Mutations in a minibinder against a Pseudomonas monteilii DUF2384 protein

The starting design was a helical minibinder of 90 residues that rested its first and third helices against the target, a DUF2384 domain-containing protein from Pseudomonas monteilii.

Target sequence: MDHSERVWLLAEQVLGDKVKAAIWLSLPRADFDGCSAAEILGERNGCQRVIELLERLLNEHAGCTALAKATALH

Starting design: MEEKILKFFRKIRKLFRKAIEEGNPEEAFKEARSFMKEVKKEIKDEDDLELLKAMIAYGFRAHFKHGNRASEEESEELMERMKEILKEFQ

Structure prediction before any mutation:
């Protein structure tokens, strides 16, 4: 079962620390029609939407890290 | 505790959104200032308080810059008023 605690843990994993996770959760997003992730967590299916977004970012982070290493050879 | 931090953030955001929609921010900022005093009494853990302060500072700042329904002048004024409220948490 998805909980807000799960969202916090995943955000911390993606962003690297708890303060950055809190900041990310507070930022308004176009994906959420101007609402922040923290705001939609109180809505129906809000936790799932935020988890899916964070999992997408985690995959992109891994890809960006690999790309950054390749470019650092210059 | 995380749930309480999110609940406080959502309430403060609701008050601020009301100020923008009504064009009368004075009353909303007054309520926000009073609410932040209550939050400071209820959140004793410095780490938890720091998380909430960060959420408020960045969430409100980004809202004014990206989701702005007010003029640029009004947005800057509202941001300055929010900074004054957050000063009590610095």
């Amino acid at each position: 079962m998805d909980h807000s605690e799960r969202v916090w843990l995943l955000a911390e994993q993606v962003l690297g620390d708890k303060v950055k996770a809190a900041i990310w959760l507070s930022l308004p997003r176009a994906d959420f029609d101007g609402c922040s992730a923290a705001e939609i967590l109180g809505e129906r299916n809000g936790c799932q939407r935020v988890i899916e977004l964070l999992e997408r970012l985690l995959n992109e982070h891994a890809g960006c890290t690999a790309l950054a290493k390749a470019t650092a050879l210059h | 505790m995380e749930e309480k931090i999110l609940k406080f953030f959502r309430k403060i955001r609701k008050l601020f959104r009301k100020a923008i929609e009504e064009g009368n921010p004075e009353e909303a900022f007054k309520e926000a200032r009073s609410f932040m005093k209550e939050v400071k009494k209820e959140i004793k853990d410095e780490d938890d308080l720091e998380l909430l302060k960060a959420m408020i500072a960045y969430g409100f700042r980004a809202h004014f810059k990206h989701g702005n329904r007010a003029s640029e002048e009004e947005s800057e004024e509202l941001m300055e008023r929010m900074k004054e409220i957050l000063k009590e948490f610095q």

All structures were computed, and the binding effects estimated from them have not been tested by experiment.

On binder helix 1, E2 and L6 lay against target W8, E3 hydrogen-bonded to target S4, and F9 contacted target S26 and A38. Binder R10 hydrogen-bonded to the backbone of target A38, while salt bridges joined binder E2 to target K18 and binder R13 and R17 to target E39. On helix 3, L51, A54, M55, Y58 and A62 covered a target stretch from K18 to P28. Each mutant was made from, and compared with, the best design so far, called the template.

The R10Y mutation decreased predicted affinity. Arginine had bonded to the backbone of target A38 and rested on target E39. A rigid, neutral ring may suit this acidic site less well, but the mutant could not be placed reliably, and the starting design remained the template.

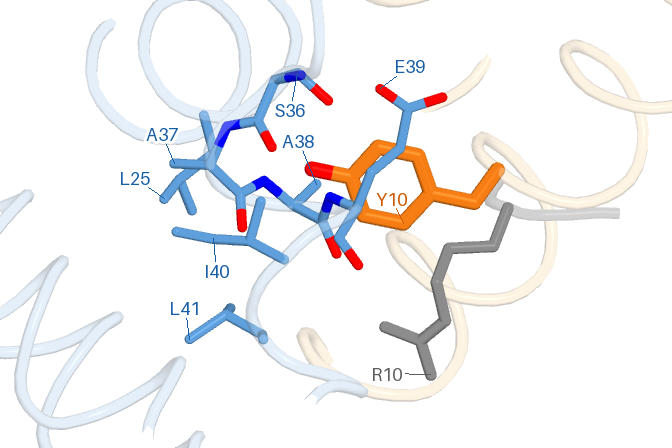
R10Y overlaid on the template pose near target L25 and S36 to L41, with the old side chain gray, the new one orange and target residues blue. Throughout, dashed lines are the polar contacts of just the one model drawn; the text counts only contacts that most of the models share.

Combining F9Y with E31L increased predicted affinity. Tyrosine kept the ring's contacts with target S26 and A38 and added a hydrogen bond to the S26 backbone, a plausible source of the gain. Binder position 31, on helix 2, made no steady target contact before or after, although an indirect contribution was possible. Elsewhere, binder E3 settled against target S4 and binder R17 lost its salt bridge. Both mutations entered the template.

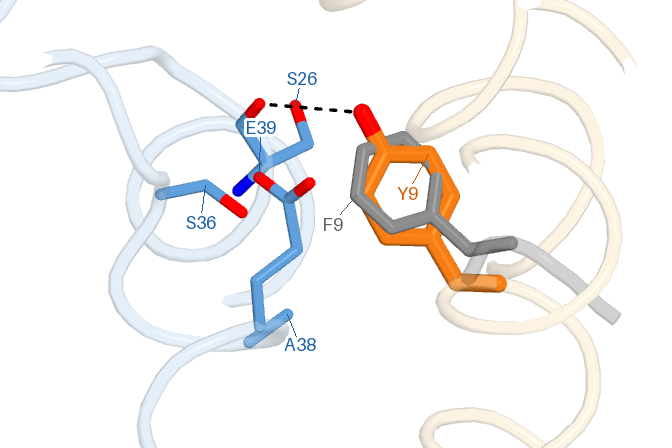
F9Y beside target S26, S36, A38 and E39.

With Y58H and G59M, predicted affinity fell sharply. On helix 3, Y58 had leaned on target I23, while G59 only grazed target S26. Methionine may have needed more room than the glycine site offered, but no dependable pose emerged, and the two effects could not be separated.

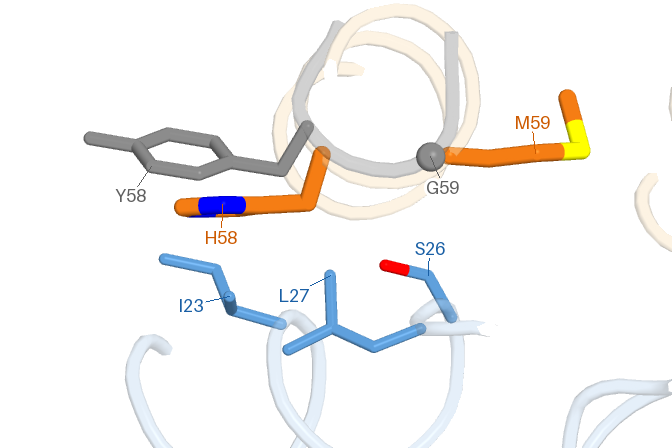
Y58H and G59M overlaid on the template pose, with target I23, S26 and L27.

The L6Q and Y58F pair was expected to reduce affinity greatly. Leucine had occupied a nonpolar patch formed by target W8, A38 and L41, where a polar amide would probably be costly to bury. Phenylalanine removed the hydroxyl from the ring that had met target I23. The mutant's placement was too uncertain to show new contacts.

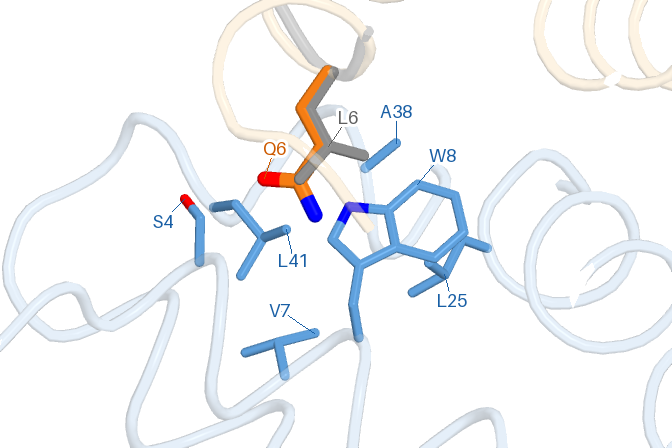
L6Q superimposed on the template pose, among target S4, W8, L25, A38 and L41.

E2R produced a large increase in predicted affinity. Arginine stayed against target W8 and exchanged the salt bridge with target K18 for one with target E12, despite bringing its positive charge near that lysine. Binder M55 also gained contact with target L25, and binder H63 hydrogen-bonded to the target S26 backbone, while binder L6 left target L41. The benefit may therefore have combined a new charge pair with better seating of helix 3. E2R was carried forward.

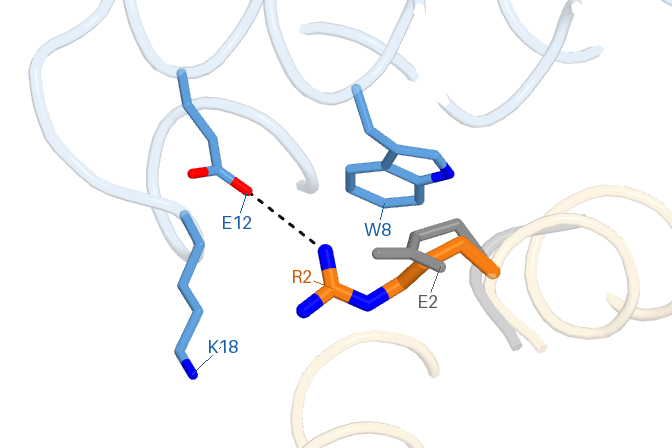
E2R with target W8, E12 and K18.

Predicted affinity decreased when L51R was paired with Y58Q. Leucine had covered target K18, V19 and A22; arginine lost the valine contact and set a like charge beside the lysine. Glutamine still reached target I23. Elsewhere, binder L6 gained target A38 and binder M55 lost target L25. Repulsion and poorer nonpolar coverage were plausible causes, though neither mutation was isolated.

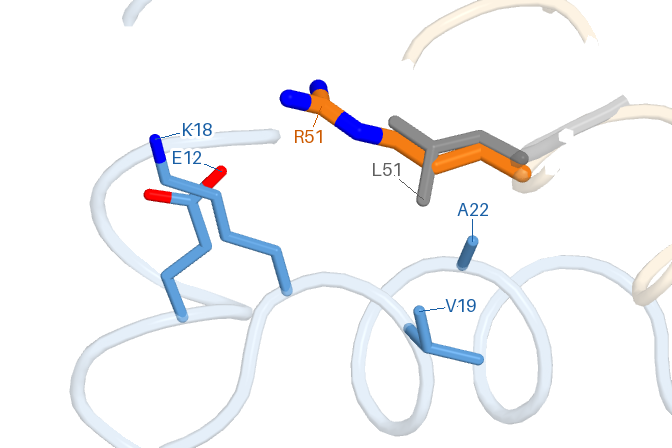
L51R near target E12, K18, V19 and A22.

R10M was expected to reduce affinity substantially. Methionine still touched target A38 and E39, but lost the backbone hydrogen bond to the former and the contact with target G42. Binder E3 and M55 also parted from target S4 and L25, respectively. Together with R10Y, this suggested that the site favored arginine's charged, hydrogen-bonding tip over bulk alone.

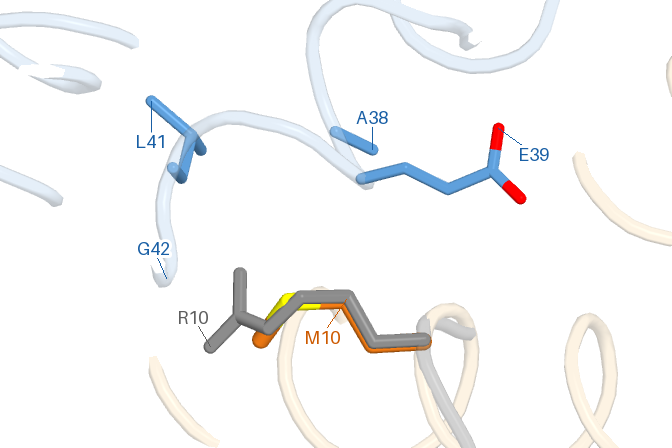
R10M beside target A38, E39, L41 and G42.

The reversion Y9F lowered predicted affinity. The ring remained against target S26 and A38, and the only interaction lost was the hydrogen bond to the S26 backbone. Because binder L31 was still present, this comparison isolated a contribution from the tyrosine hydroxyl. The template kept Y9.

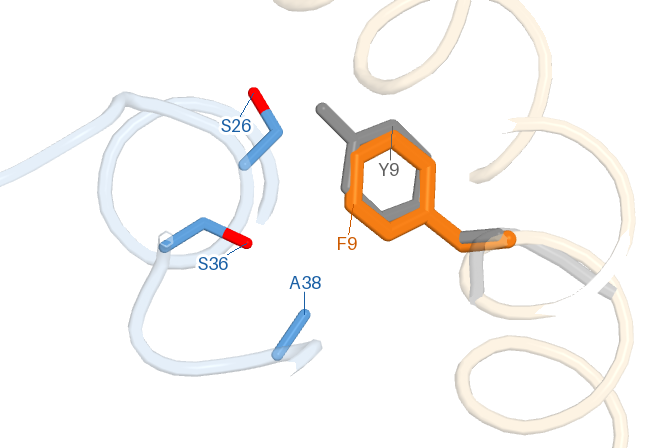
Y9F with target S26, S36 and A38.

L6M with Y58L caused a large decrease in predicted affinity. In the template, these positions contacted target W8 and I23, respectively. Both replacements were nonpolar, so hydrophobic character alone appeared insufficient at one or both sites. Shape may have mattered, but the model gave no trustworthy arrangement in which to check this.

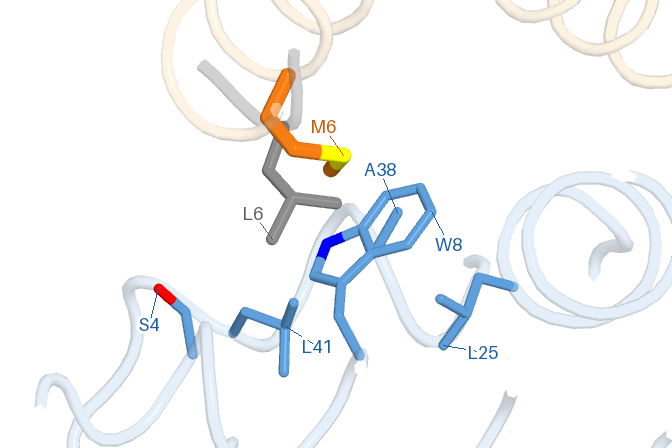
L6M overlaid on the template pose, with target S4, W8, L25, A38 and L41.

The mutant carrying R2L and M55N was expected to have reduced affinity, and it adopted a different pose. Leucine gave up the salt bridge to target E12 and lay among target W8, A22, L25, S26 and A38. Asparagine replaced methionine's contacts at target A22, L25 and S26 with ones at target I23 and L27, including a hydrogen bond to the I23 backbone. These new interactions apparently did not make up for the original arrangement.

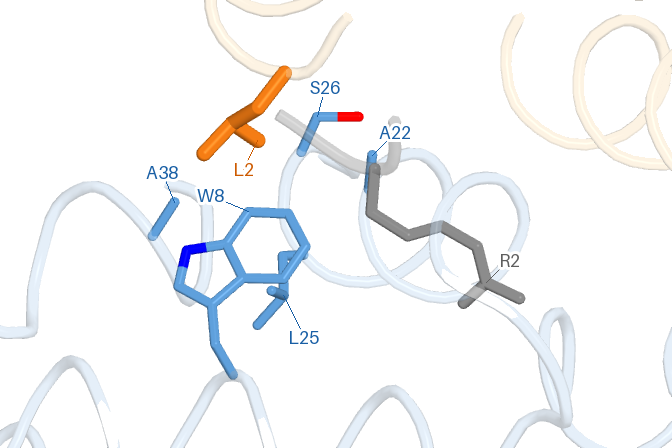
R2L with the earlier binder overlaid on the new pose, near target W8, A22, L25, S26 and A38.

Predicted affinity dropped steeply with I5V and D47F. The shorter valine on helix 1 no longer held contact with target W8. On helix 3, phenylalanine lay against target K18 and V19 but could not replace aspartate's salt bridge to that lysine. Binder E3 also lost target S4, and binder L51 lost target K18. Each mutation removed an interaction, so either could have contributed.

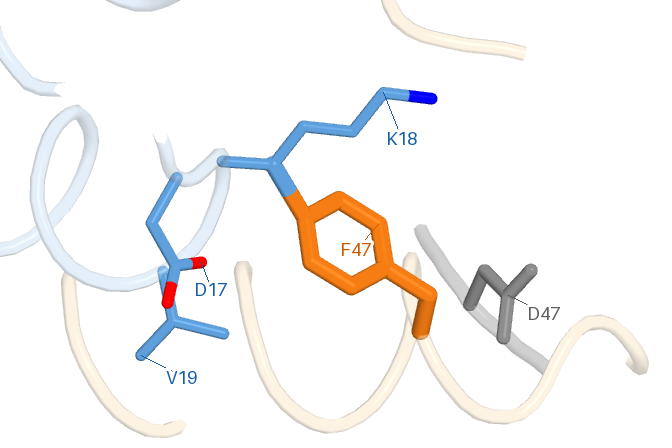
D47F beside target D17, K18 and V19.

L51I and G59S together were expected to reduce affinity markedly. Leucine had sat against target K18, V19 and A22, whereas isoleucine, which branches closer to the backbone, only brushed target W8, V19 and A22. Serine made fuller contact with target S26 than glycine had, but binder E3 and M55 lost target S4 and L25, respectively. Looser packing at position 51 or added bulk at 59 may have unsettled the interface.

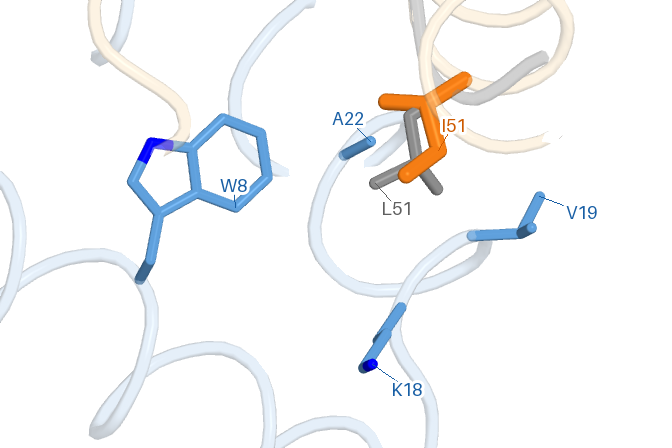
L51I among target W8, K18, V19 and A22.

Introducing I5F and R13P strongly decreased predicted affinity. Isoleucine had contacted target W8, and arginine had formed a salt bridge with target E39. Proline removes that charge and tends to break helices, while phenylalanine might crowd the tryptophan. Both explanations remained inferences, since the mutant had no reliable docked position.

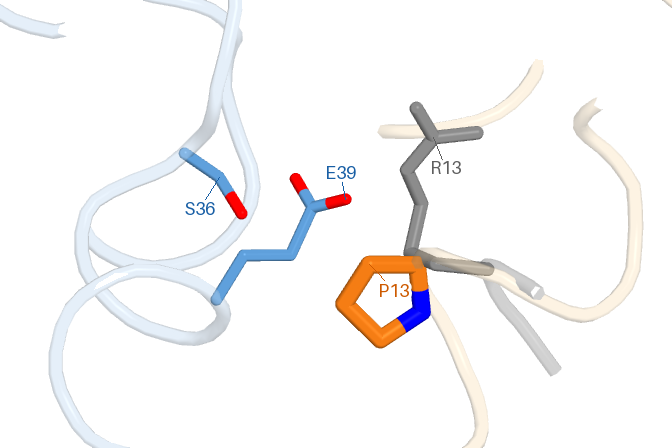
R13P superimposed on the template pose, with target S36 and E39.

Pairing I5F with L6V also lowered predicted affinity greatly. Both original side chains had rested on target W8, and the mutant's contacts could not be assigned with confidence. A larger ring beside a shorter, less helix-friendly valine may have fitted poorly there. I5F was never tested alone, so its share of the loss was unknown.

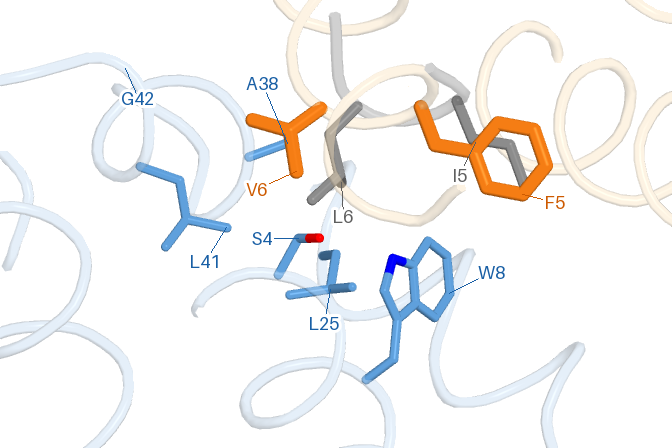
L6V and I5F overlaid on the template pose, near target S4, W8, L25, A38, L41 and G42.

A54L led to a large decrease in predicted affinity. Alanine had only skimmed target I23, and leucine made similarly faint contact with target V19. Farther away, binder M55 and H63 lost their hydrogen bonds to target S26, binder H63 left target P28, and binder E3 approached the like charge of target D2. Binder L6 gained target A38 and L41. The extra bulk seemed to shift the binder at the expense of helix 3.

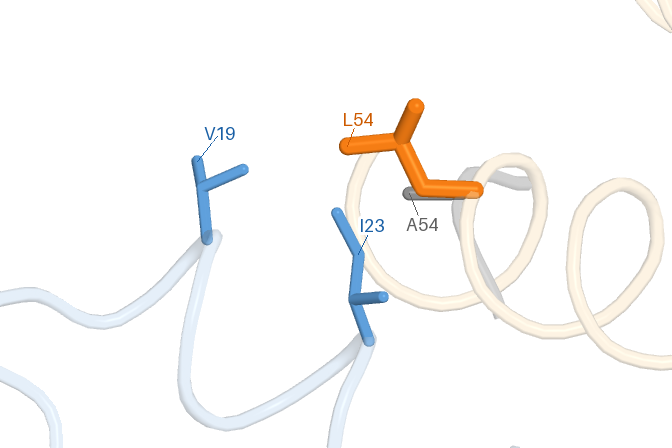
A54L with target V19 and I23.

Y58H combined with H66R was expected to enhance affinity. Histidine at position 58 preserved the contact with target I23. At position 66, also on helix 3, histidine had lacked a steady partner, whereas the longer arginine reached target loop residues P28 and G34. That reach may explain the gain, although the mutations were not tested separately. The result also pointed to G59M as the likelier liability in the earlier Y58H pair. Both Y58H and H66R were retained.

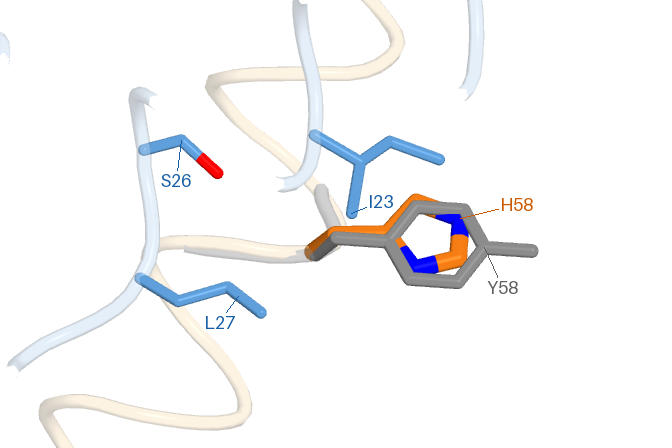
Y58H beside target I23, S26 and L27.

The best design overall carried E2R, F9Y, E31L, Y58H and H66R. Its interface was modeled with confidence, and its predicted affinity was far higher than that of the starting design.

Final design: MREKILKFYRKIRKLFRKAIEEGNPEEAFKLARSFMKEVKKEIKDEDDLELLKAMIAHGFRAHFKRGNRASEEESEELMERMKEILKEFQ

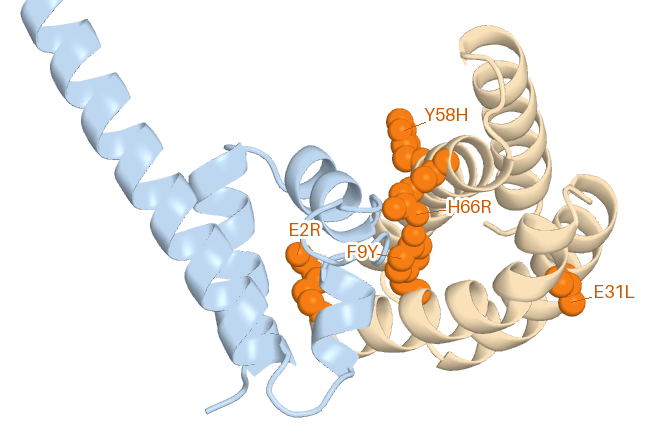
The final complex, with the target pale blue, the binder pale orange and side chains that differ from the start as orange spheres.

On binder helix 1, the predictions favored arginines facing the target's acidic residues: R2 paired with target E12, R13 paired with target E39, and R10 lay beside that glutamate while bonding to the target A38 backbone. Position 9 favored tyrosine, whose hydroxyl reached the target S26 backbone, and the aliphatic I5 and L6 covered target W8. The evidence was clearest at positions 2, 9 and 10, where single mutations were compared.

On helix 3, the favored arrangement placed nonpolar L51 and M55 around target A22, a histidine ring at position 58 against target I23, and A62, H63 and R66 around target P28, with H63 also bonding to the target S26 backbone. The predictions favored keeping position 54 small, and probably position 59 too, and disfavored replacing R10 or removing the Y9 hydroxyl. Less directly, paired mutations argued against proline within helix 1, positive charge at position 51, loss of the acid at position 47, and reshaping the nonpolar side chains at positions 5, 6, 51 and 55.